Tuning an antibody Fv against a peptidase C39-like domain-containing protein

Target sequence: MWHKFNPNPRGSSVGDCAVRAVAAATGQSWEQAYIGLAMMGYALGDMPSANRTWGAYLQKRGFKRRLVEADCSTCYTVEDFAREYPRGIYVLGCSGHVLAVVNGEWIDSWDSGAECPIYYWYKED

Starting Fv: VH: QVQLVQSGAEVKKPGASVKVSCKASGYTSTYYLIHWVRQAPGQGLEWMGRISYKRGNTKYAPRLQDRVTMTRDTSTSTVYMELSSLRSEDTAVYYCARNLIPINDGMAVWGQGTTVTVSS VL: DVVMTQSPLSLPVTLGQPASISCKSSQSLLFEGWDNLLNWFQQRPGQSPRRLIYKGSERDSGVPDRFSGSGSGTDFTLKISRVEAEDVGVYYCMQSLQLPYTFGQGTRLEIK

Predicted starting complex, target first:
Amino acid sequence: MWHKFNPNPRGSSVGDCAVRAVAAATGQSWEQAYIGLAMMGYALGDMPSANRTWGAYLQKRGFKRRLVEADCSTCYTVEDFAREYPRGIYVLGCSGHVLAVVNGEWIDSWDSGAECPIYYWYKED
Amino acid sequence: QVQLVQSGAEVKKPGASVKVSCKASGYTSTYYLIHWVRQAPGQGLEWMGRISYKRGNTKYAPRLQDRVTMTRDTSTSTVYMELSSLRSEDTAVYYCARNLIPINDGMAVWGQGTTVTVSS
Amino acid sequence: DVVMTQSPLSLPVTLGQPASISCKSSQSLLFEGWDNLLNWFQQRPGQSPRRLIYKGSERDSGVPDRFSGSGSGTDFTLKISRVEAEDVGVYYCMQSLQLPYTFGQGTRLEIK
Repeated sequence: MWHKFNPNPRGSSVGDCAVRAVAAATGQSWEQAYIGLAMMGYALGDMPSANRTWGAYLQKRGFKRRLVEADCSTCYTVEDFAREYPRGIYVLGCSGHVLAVVNGEWIDSWDSGAECPIYYWYKED
Repeated sequence: QVQLVQSGAEVKKPGASVKVSCKASGYTSTYYLIHWVRQAPGQGLEWMGRISYKRGNTKYAPRLQDRVTMTRDTSTSTVYMELSSLRSEDTAVYYCARNLIPINDGMAVWGQGTTVTVSS
Repeated sequence: DVVMTQSPLSLPVTLGQPASISCKSSQSLLFEGWDNLLNWFQQRPGQSPRRLIYKGSERDSGVPDRFSGSGSGTDFTLKISRVEAEDVGVYYCMQSLQLPYTFGQGTRLEIK
């Protein structure tokens, strides 16, 4: 089930999918996630939104990375993932987009259920 | 525990077709890929293709794409690999293999193998 | 196709001694800067292949810790710290970065 979520304090529609996904997955505010990603990007010499930056941030917070052996041609979607993983906290990487799935709900500013993940980050209990 | 059980050995003449089955058990998810890999006598391993069990989508090795067909039967949890226009060089053991978790980390579990012999 | 080259092709080893197998790919196997899509398989005589290592260095469940994988990009190594009699067989590397998936030629491990 899609859970509509835009934690941007101005309500803005901007390219902040990494900040949104991190906020949803960690329970941080948009501001806390933004600053954490900005500091990580500064340390790495890359943009806060870069896959290696938000990935490294999640890794430091105890997330592990796993591949999805599929692409959109195999028709494995965010909705399919959420159905198969009804418990837990995940951050899904799609082509050009990132979003959180928490306890079987994909959490995003738009209904991204048809997007196709190629990898995900998860946290072990 | 995840298990893959394959159909029995086959002896075929050149020009015939063979259809090998691979039945999955011990897992409730339908979101998995079945890979097929073959091994000629005394030779190494050759990846033939894969099929998505849930969706039926396939990807084949280019060298075999004109002769190989993979299908599935969702009612029996079974995947099939059919190789047509058999030649003596198709004599091999044919394996199916899959991931341990839904659609991830492929070829963690292997079937027992199916010997296909092509002789005149 | 990505070409996978193993060396040595034949590896006689004394029981209890270490063994090392090299695998080189014709192009980098590093996926998005995170994962090396390189797998190691063991095939004992008369048996199906068994995966030992995935993502270059991750040991599968139930694989003894005397097996370890290392390397990144194009150069990978499988090590057995102390060879046991049950380790006899053929070892294959395989890349899973792009289709078709391709295997090395195999390395036959034998006890002297």

The site combined a target strand and loop, running from Arg65 through Glu69 to Tyr76, with a helix bearing Asp80, Arg83 and Glu84. The heavy chain (VH) mainly covered the loop and helix, while the light chain (VL) sat around Arg65 and Leu67. Binder residues below carry a VH or VL prefix and all others belong to the target, with sequential numbering along each chain. All structures and binding outcomes here were computed, and none was measured.

1. VH Tyr31Asp + VH Leu33Val + VH Ile101Phe + VH Ile103Leu was predicted to bind far more weakly than the starting design, which remained the baseline. In CDR-H1, VH Asp31 gained a hydrogen bond to Tyr76 but gave up the tyrosine's bonds to Asp80 and Arg83, while VH Val33 still touched Glu69. In CDR-H3, VH Phe101 met Tyr85 instead of Arg66, and VH Leu103 lost Tyr76. An acid beside Glu84 was plausibly unfavorable, but no single mutation could be blamed.

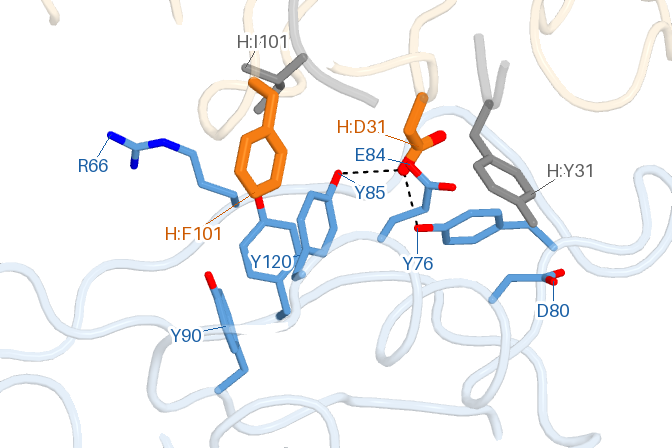
VH Tyr31Asp and VH Ile101Phe near Arg66, Tyr76, Asp80, Glu84 and Tyr85, with old side chains gray, new ones orange and target residues blue. The close-ups each come from a single predicted structure, whose polar contacts are dashed; the text follows the consensus of the predictions, so the two can differ.

2. VH His35Asn, in CDR-H1, was expected to make little difference. Neither side chain held a lasting contact with the target. Elsewhere, VH Lys59 reached Ser73 and VH Asn99 hydrogen-bonded to Glu69, without a clear benefit, so the baseline stood.

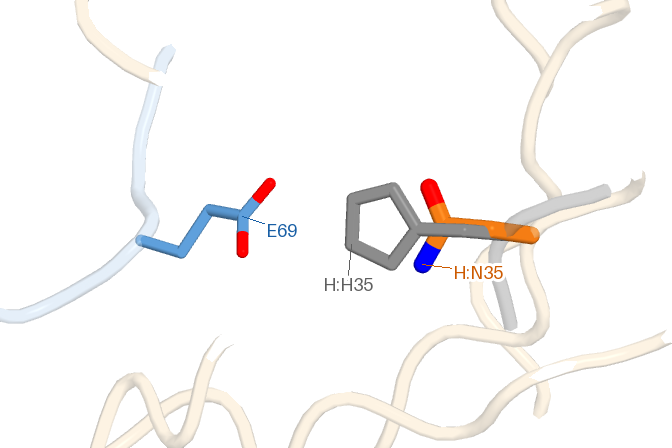
VH His35Asn, shown with target Glu69.

3. VH Ser29Lys + VH Arg55Tyr + VH Gly106Lys + VL Glu32Trp left predicted binding about level and was not kept. VL Trp32, in CDR-L1, spread across Asn51, Gly93, Cys94, Ile118 and Tyr119, and VH Lys106, in CDR-H3, formed a salt bridge with Glu69. However, VH Lys29 lost the serine's hydrogen bond to Glu84, and VH Tyr55 replaced a salt bridge to Asp80 with a hydrogen bond. Gains and losses may have cancelled.

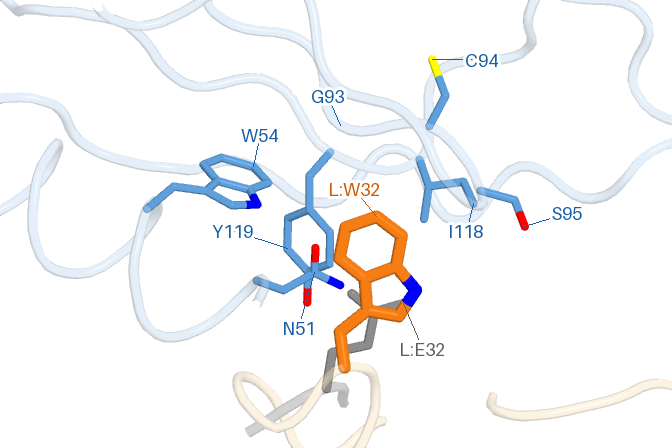
VL Glu32Trp with target Asn51, Gly93, Cys94, Ile118 and Tyr119.

4. VH Ile103Glu was expected to hurt binding and was dropped. The CDR-H3 isoleucine had rested against Tyr76, whereas the glutamate lay against Arg66 without forming a salt bridge. Moving a charge out of water costs energy, and this one may have received too little in return.

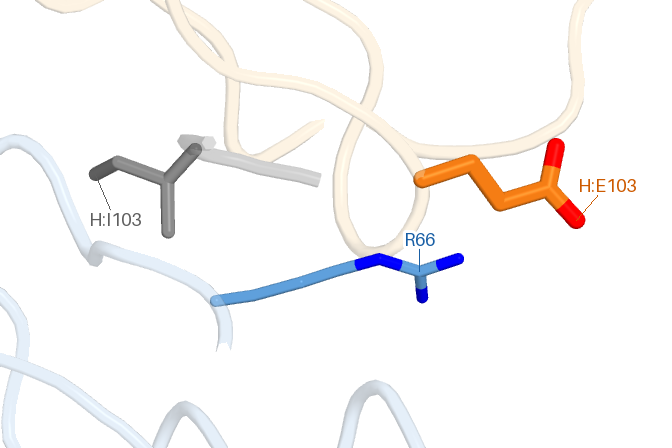
VH Ile103Glu beside target Arg66, with the old binder overlaid on the new pose.

5. With VL Asp35Val, the candidate was predicted to bind far more weakly, and the aspartate stayed. Valine preserved this CDR-L1 position's contact with Leu67 but could not make its salt bridge to Arg65. Neighboring VL Trp34 also traded Gly55 and Trp121 for Leu67. The charge pair probably mattered both directly and by positioning the loop.

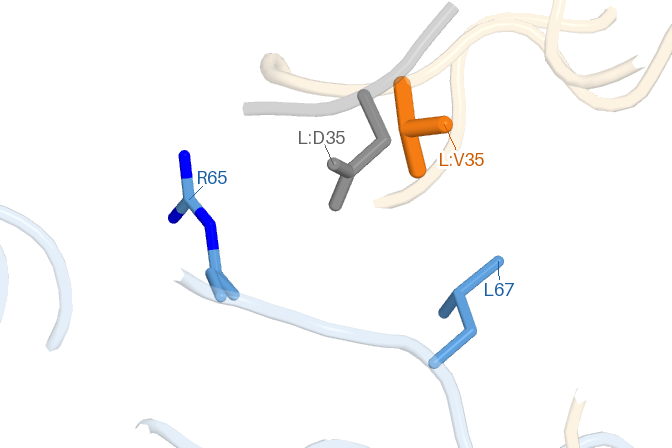
VL Asp35Val with target Arg65 and Leu67.

6. VL Lys55Asn came out roughly neutral for predicted binding and was not adopted. The shorter CDR-L2 side chain lost a hydrogen bond to the Arg65 backbone. Either that bond was worth little or new packing elsewhere, including VL Phe31 against Ile118, made up for it.

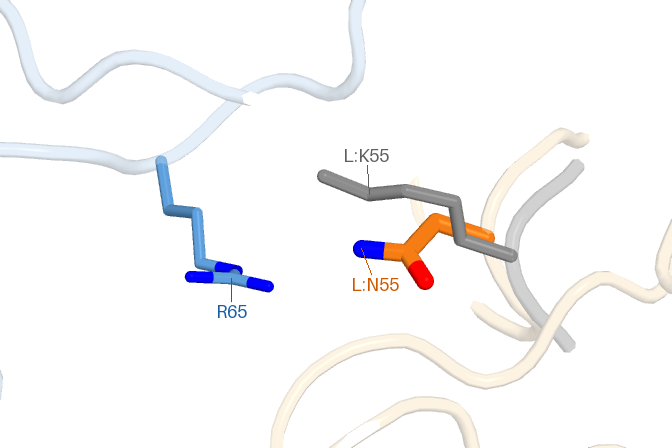
VL Lys55Asn and target Arg65.

7. VH Pro102Ser was predicted to bind more tightly and became the baseline. The CDR-H3 proline had only grazed Glu84 and Tyr85. Serine hydrogen-bonded to both, nestled against Tyr76 and Tyr85, and made a backbone hydrogen bond with Tyr120. Nearby, VH Asn104 gained a main-chain hydrogen bond to the Leu67 backbone. Replacing proline frees a backbone amide and relaxes the chain, which likely let the loop settle against the target while the new hydroxyl found partners.

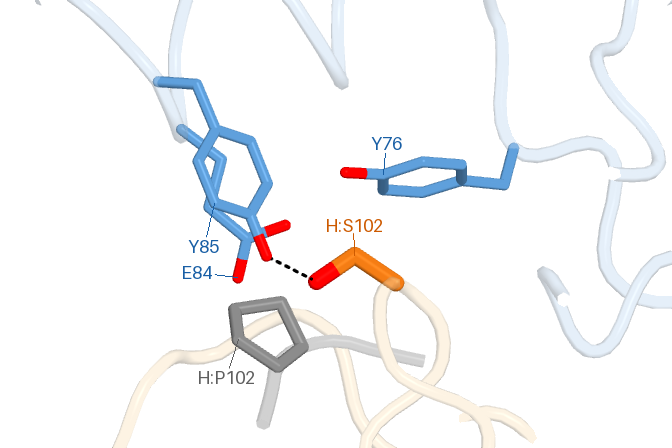
VH Pro102Ser among target Tyr76, Glu84 and Tyr85.

8. VH Tyr31Asn + VH Arg50Pro + VH Asn104Asp + VL Asp35Ala was expected to hurt severely and was discarded. The candidate could not be placed reliably on the target, so only the old contacts offered clues. The mutations removed the VH Tyr31 ring from Tyr76, Asp80 and Glu84, the VH Arg50 salt bridges to Glu69 and Asp71, and the VL Asp35 bridge to Arg65. They also put an acid where VH Asn104 had bonded to Glu69. Any of these could have contributed.

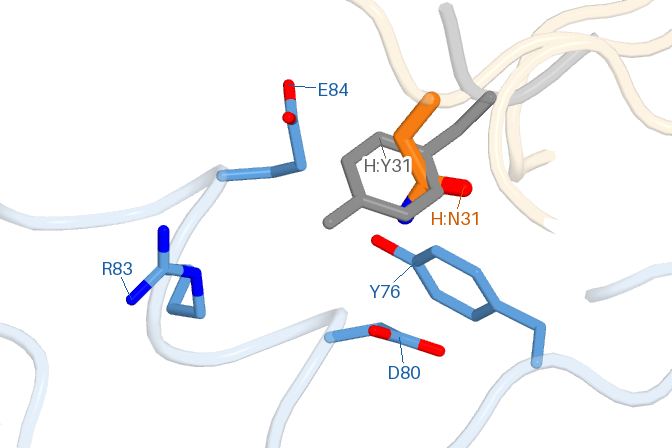
VH Tyr31Asn with target Tyr76, Asp80, Arg83 and Glu84.

9. VL Glu32Met was expected neither to help nor to hurt, leaving the baseline in place. The glutamate had only skimmed the target, and methionine settled against Tyr119. That gain may have been offset as VL Trp34 left Gly55 and Gln59 and VH Tyr31 lost its hydrogen bond to Arg83.

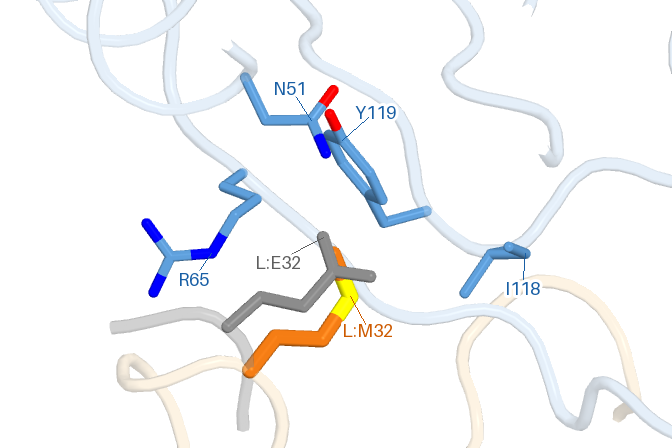
VL Glu32Met near target Asn51, Arg65, Ile118 and Tyr119.

10. For VH Tyr31His + VH Leu33Asp + VH Ser102Met + VL Phe31Arg, the prediction was much weaker binding, and none of the mutations was kept. No trustworthy bound arrangement emerged. Possible causes included an acid at VH 33 facing Glu69, a charge where VL Phe31 had covered hydrophobic Leu67 and Ile118, and the loss of the VH Tyr31 and VH Ser102 side chains. Their effects could not be separated.

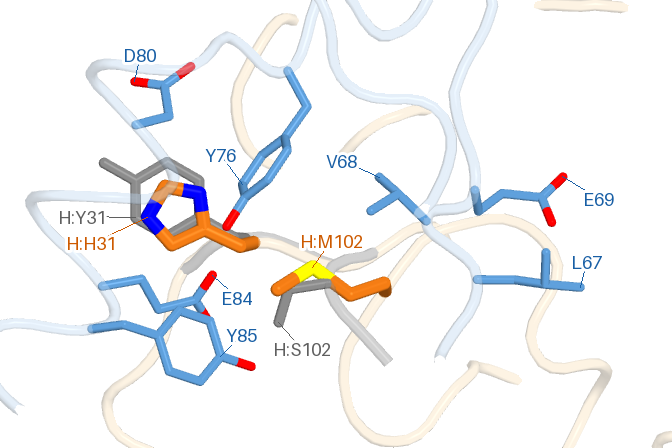
VH Ser102Met and VH Tyr31His overlaid on the earlier design's pose, with target Glu69, Tyr76, Asp80, Glu84 and Tyr85.

11. VH Thr58His left predicted affinity essentially unchanged and was set aside. The CDR-H2 threonine had merely brushed Ser73, and histidine found no stable partner, consistent with a position at the rim of the interface.

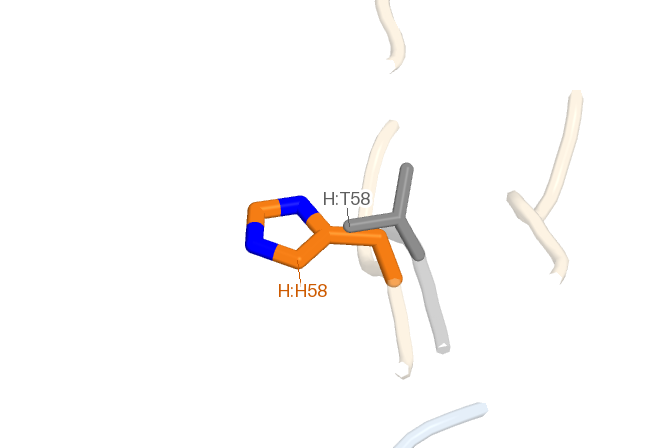
VH Thr58His, with no target residue near enough to draw.

12. VH Asn104Lys was expected to help and joined VH Pro102Ser in the baseline. Lysine kept the main-chain bond to Leu67 and the packing against Leu67 and Glu69, but lost the Val68 contact and the hydrogen bond to Glu69. Elsewhere, VL Trp34 gained Ala56 and VH Ser102 lost its bond to Glu84. These contacts did not readily explain the gain. General attraction to the acidic loop was plausible, although the lysine formed no salt bridge.

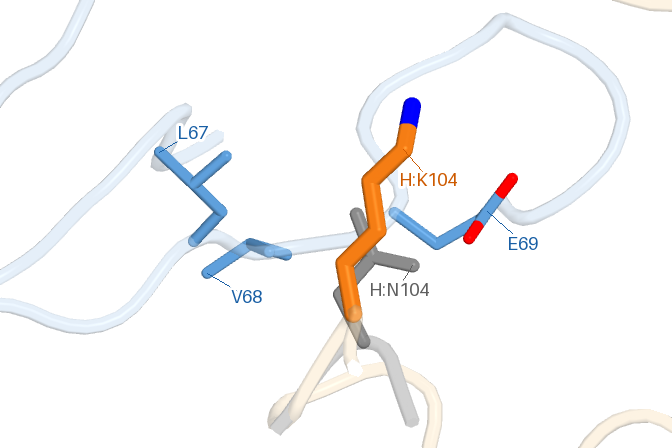
VH Asn104Lys alongside target Leu67, Val68 and Glu69.

13. VH Leu33Tyr + VH Ile103Gln + VL Leu37Asn + VL Ser96Thr was predicted to bind more tightly, and all four were carried forward. VH Tyr33 retained the leucine's packing and added hydrogen bonds to Thr74 and the Glu69 backbone. VH Gln103 lay against Arg66, as the isoleucine by then did, and also bonded to Tyr85. Arg66 gained a salt bridge with VH Asp105 and a hydrogen bond with framework VL Tyr54. VL Asn37 largely withdrew from Leu67, and VL Thr96 made no lasting contact. The richer polar network may explain the result, but the credit belonged to the set.

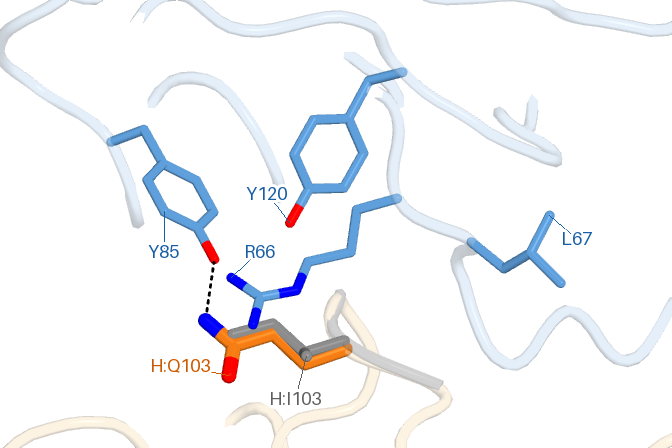
VH Ile103Gln with target Arg66, Leu67, Tyr85 and Tyr120.

14. VH Lys104Ile was expected to hurt, so lysine remained. The main-chain bond to Leu67 survived, as did packing against Leu67 and Glu69, but the Val68 contact seen in this baseline disappeared. Arg66 also exchanged its hydrogen bond with VL Tyr54 for one with VH Gln103 and ended up near the like-charged VL Arg51. Since lysine outperformed both asparagine and isoleucine, its charge was probably useful here.

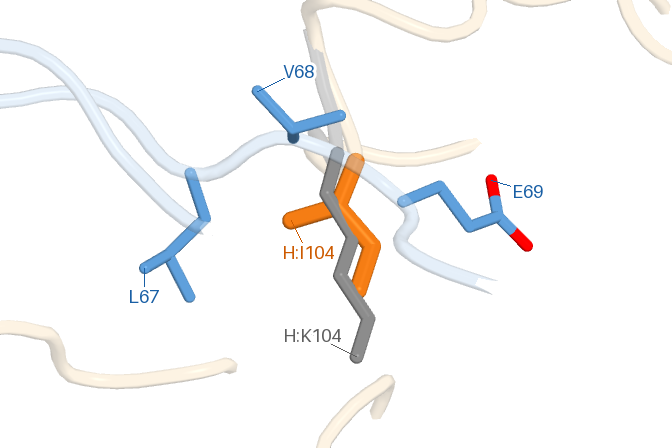
VH Lys104Ile alongside target Leu67, Val68 and Glu69.

The best design overall was candidate 13, predicted to bind far more tightly than the start, with a confidently modelled interface. It carried VH Leu33Tyr + VH Pro102Ser + VH Ile103Gln + VH Asn104Lys + VL Leu37Asn + VL Ser96Thr.

Final Fv: VH: QVQLVQSGAEVKKPGASVKVSCKASGYTSTYYYIHWVRQAPGQGLEWMGRISYKRGNTKYAPRLQDRVTMTRDTSTSTVYMELSSLRSEDTAVYYCARNLISQKDGMAVWGQGTTVTVSS VL: DVVMTQSPLSLPVTLGQPASISCKSSQSLLFEGWDNNLNWFQQRPGQSPRRLIYKGSERDSGVPDRFSGSGSGTDFTLKISRVEAEDVGVYYCMQTLQLPYTFGQGTRLEIK

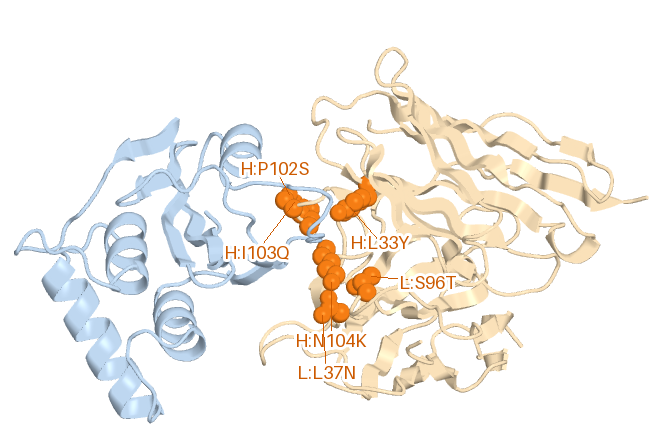
The whole final complex, with the target pale blue, the binder pale orange and side chains that differ from the start as orange spheres.

The predictions favored a CDR-H3 that bonded backbone to backbone with Leu67 and Glu69, with a small hydrogen-bonding serine at VH 102 and a positive lysine at VH 104. They also favored an acid at VL 35 facing Arg65. Single mutations supported each of those three side-chain choices, whereas tyrosine at VH 33 and neutral, polar glutamine at VH 103 were supported only within a group. The modelled interface also rested on aromatics at VH 31, VL 31 and VL 34, and on VH Arg50 pairing with Glu69 and Asp71, though none was tested alone.

The predictions argued against proline at VH 102, glutamate at VH 103, and branched hydrophobic replacements at VH 104 or VL 35. More tentatively, they disfavored new acids facing Glu69 or the Asp80 and Glu84 patch. Extra hydrophobic contact at VL 32 brought no clear predicted benefit.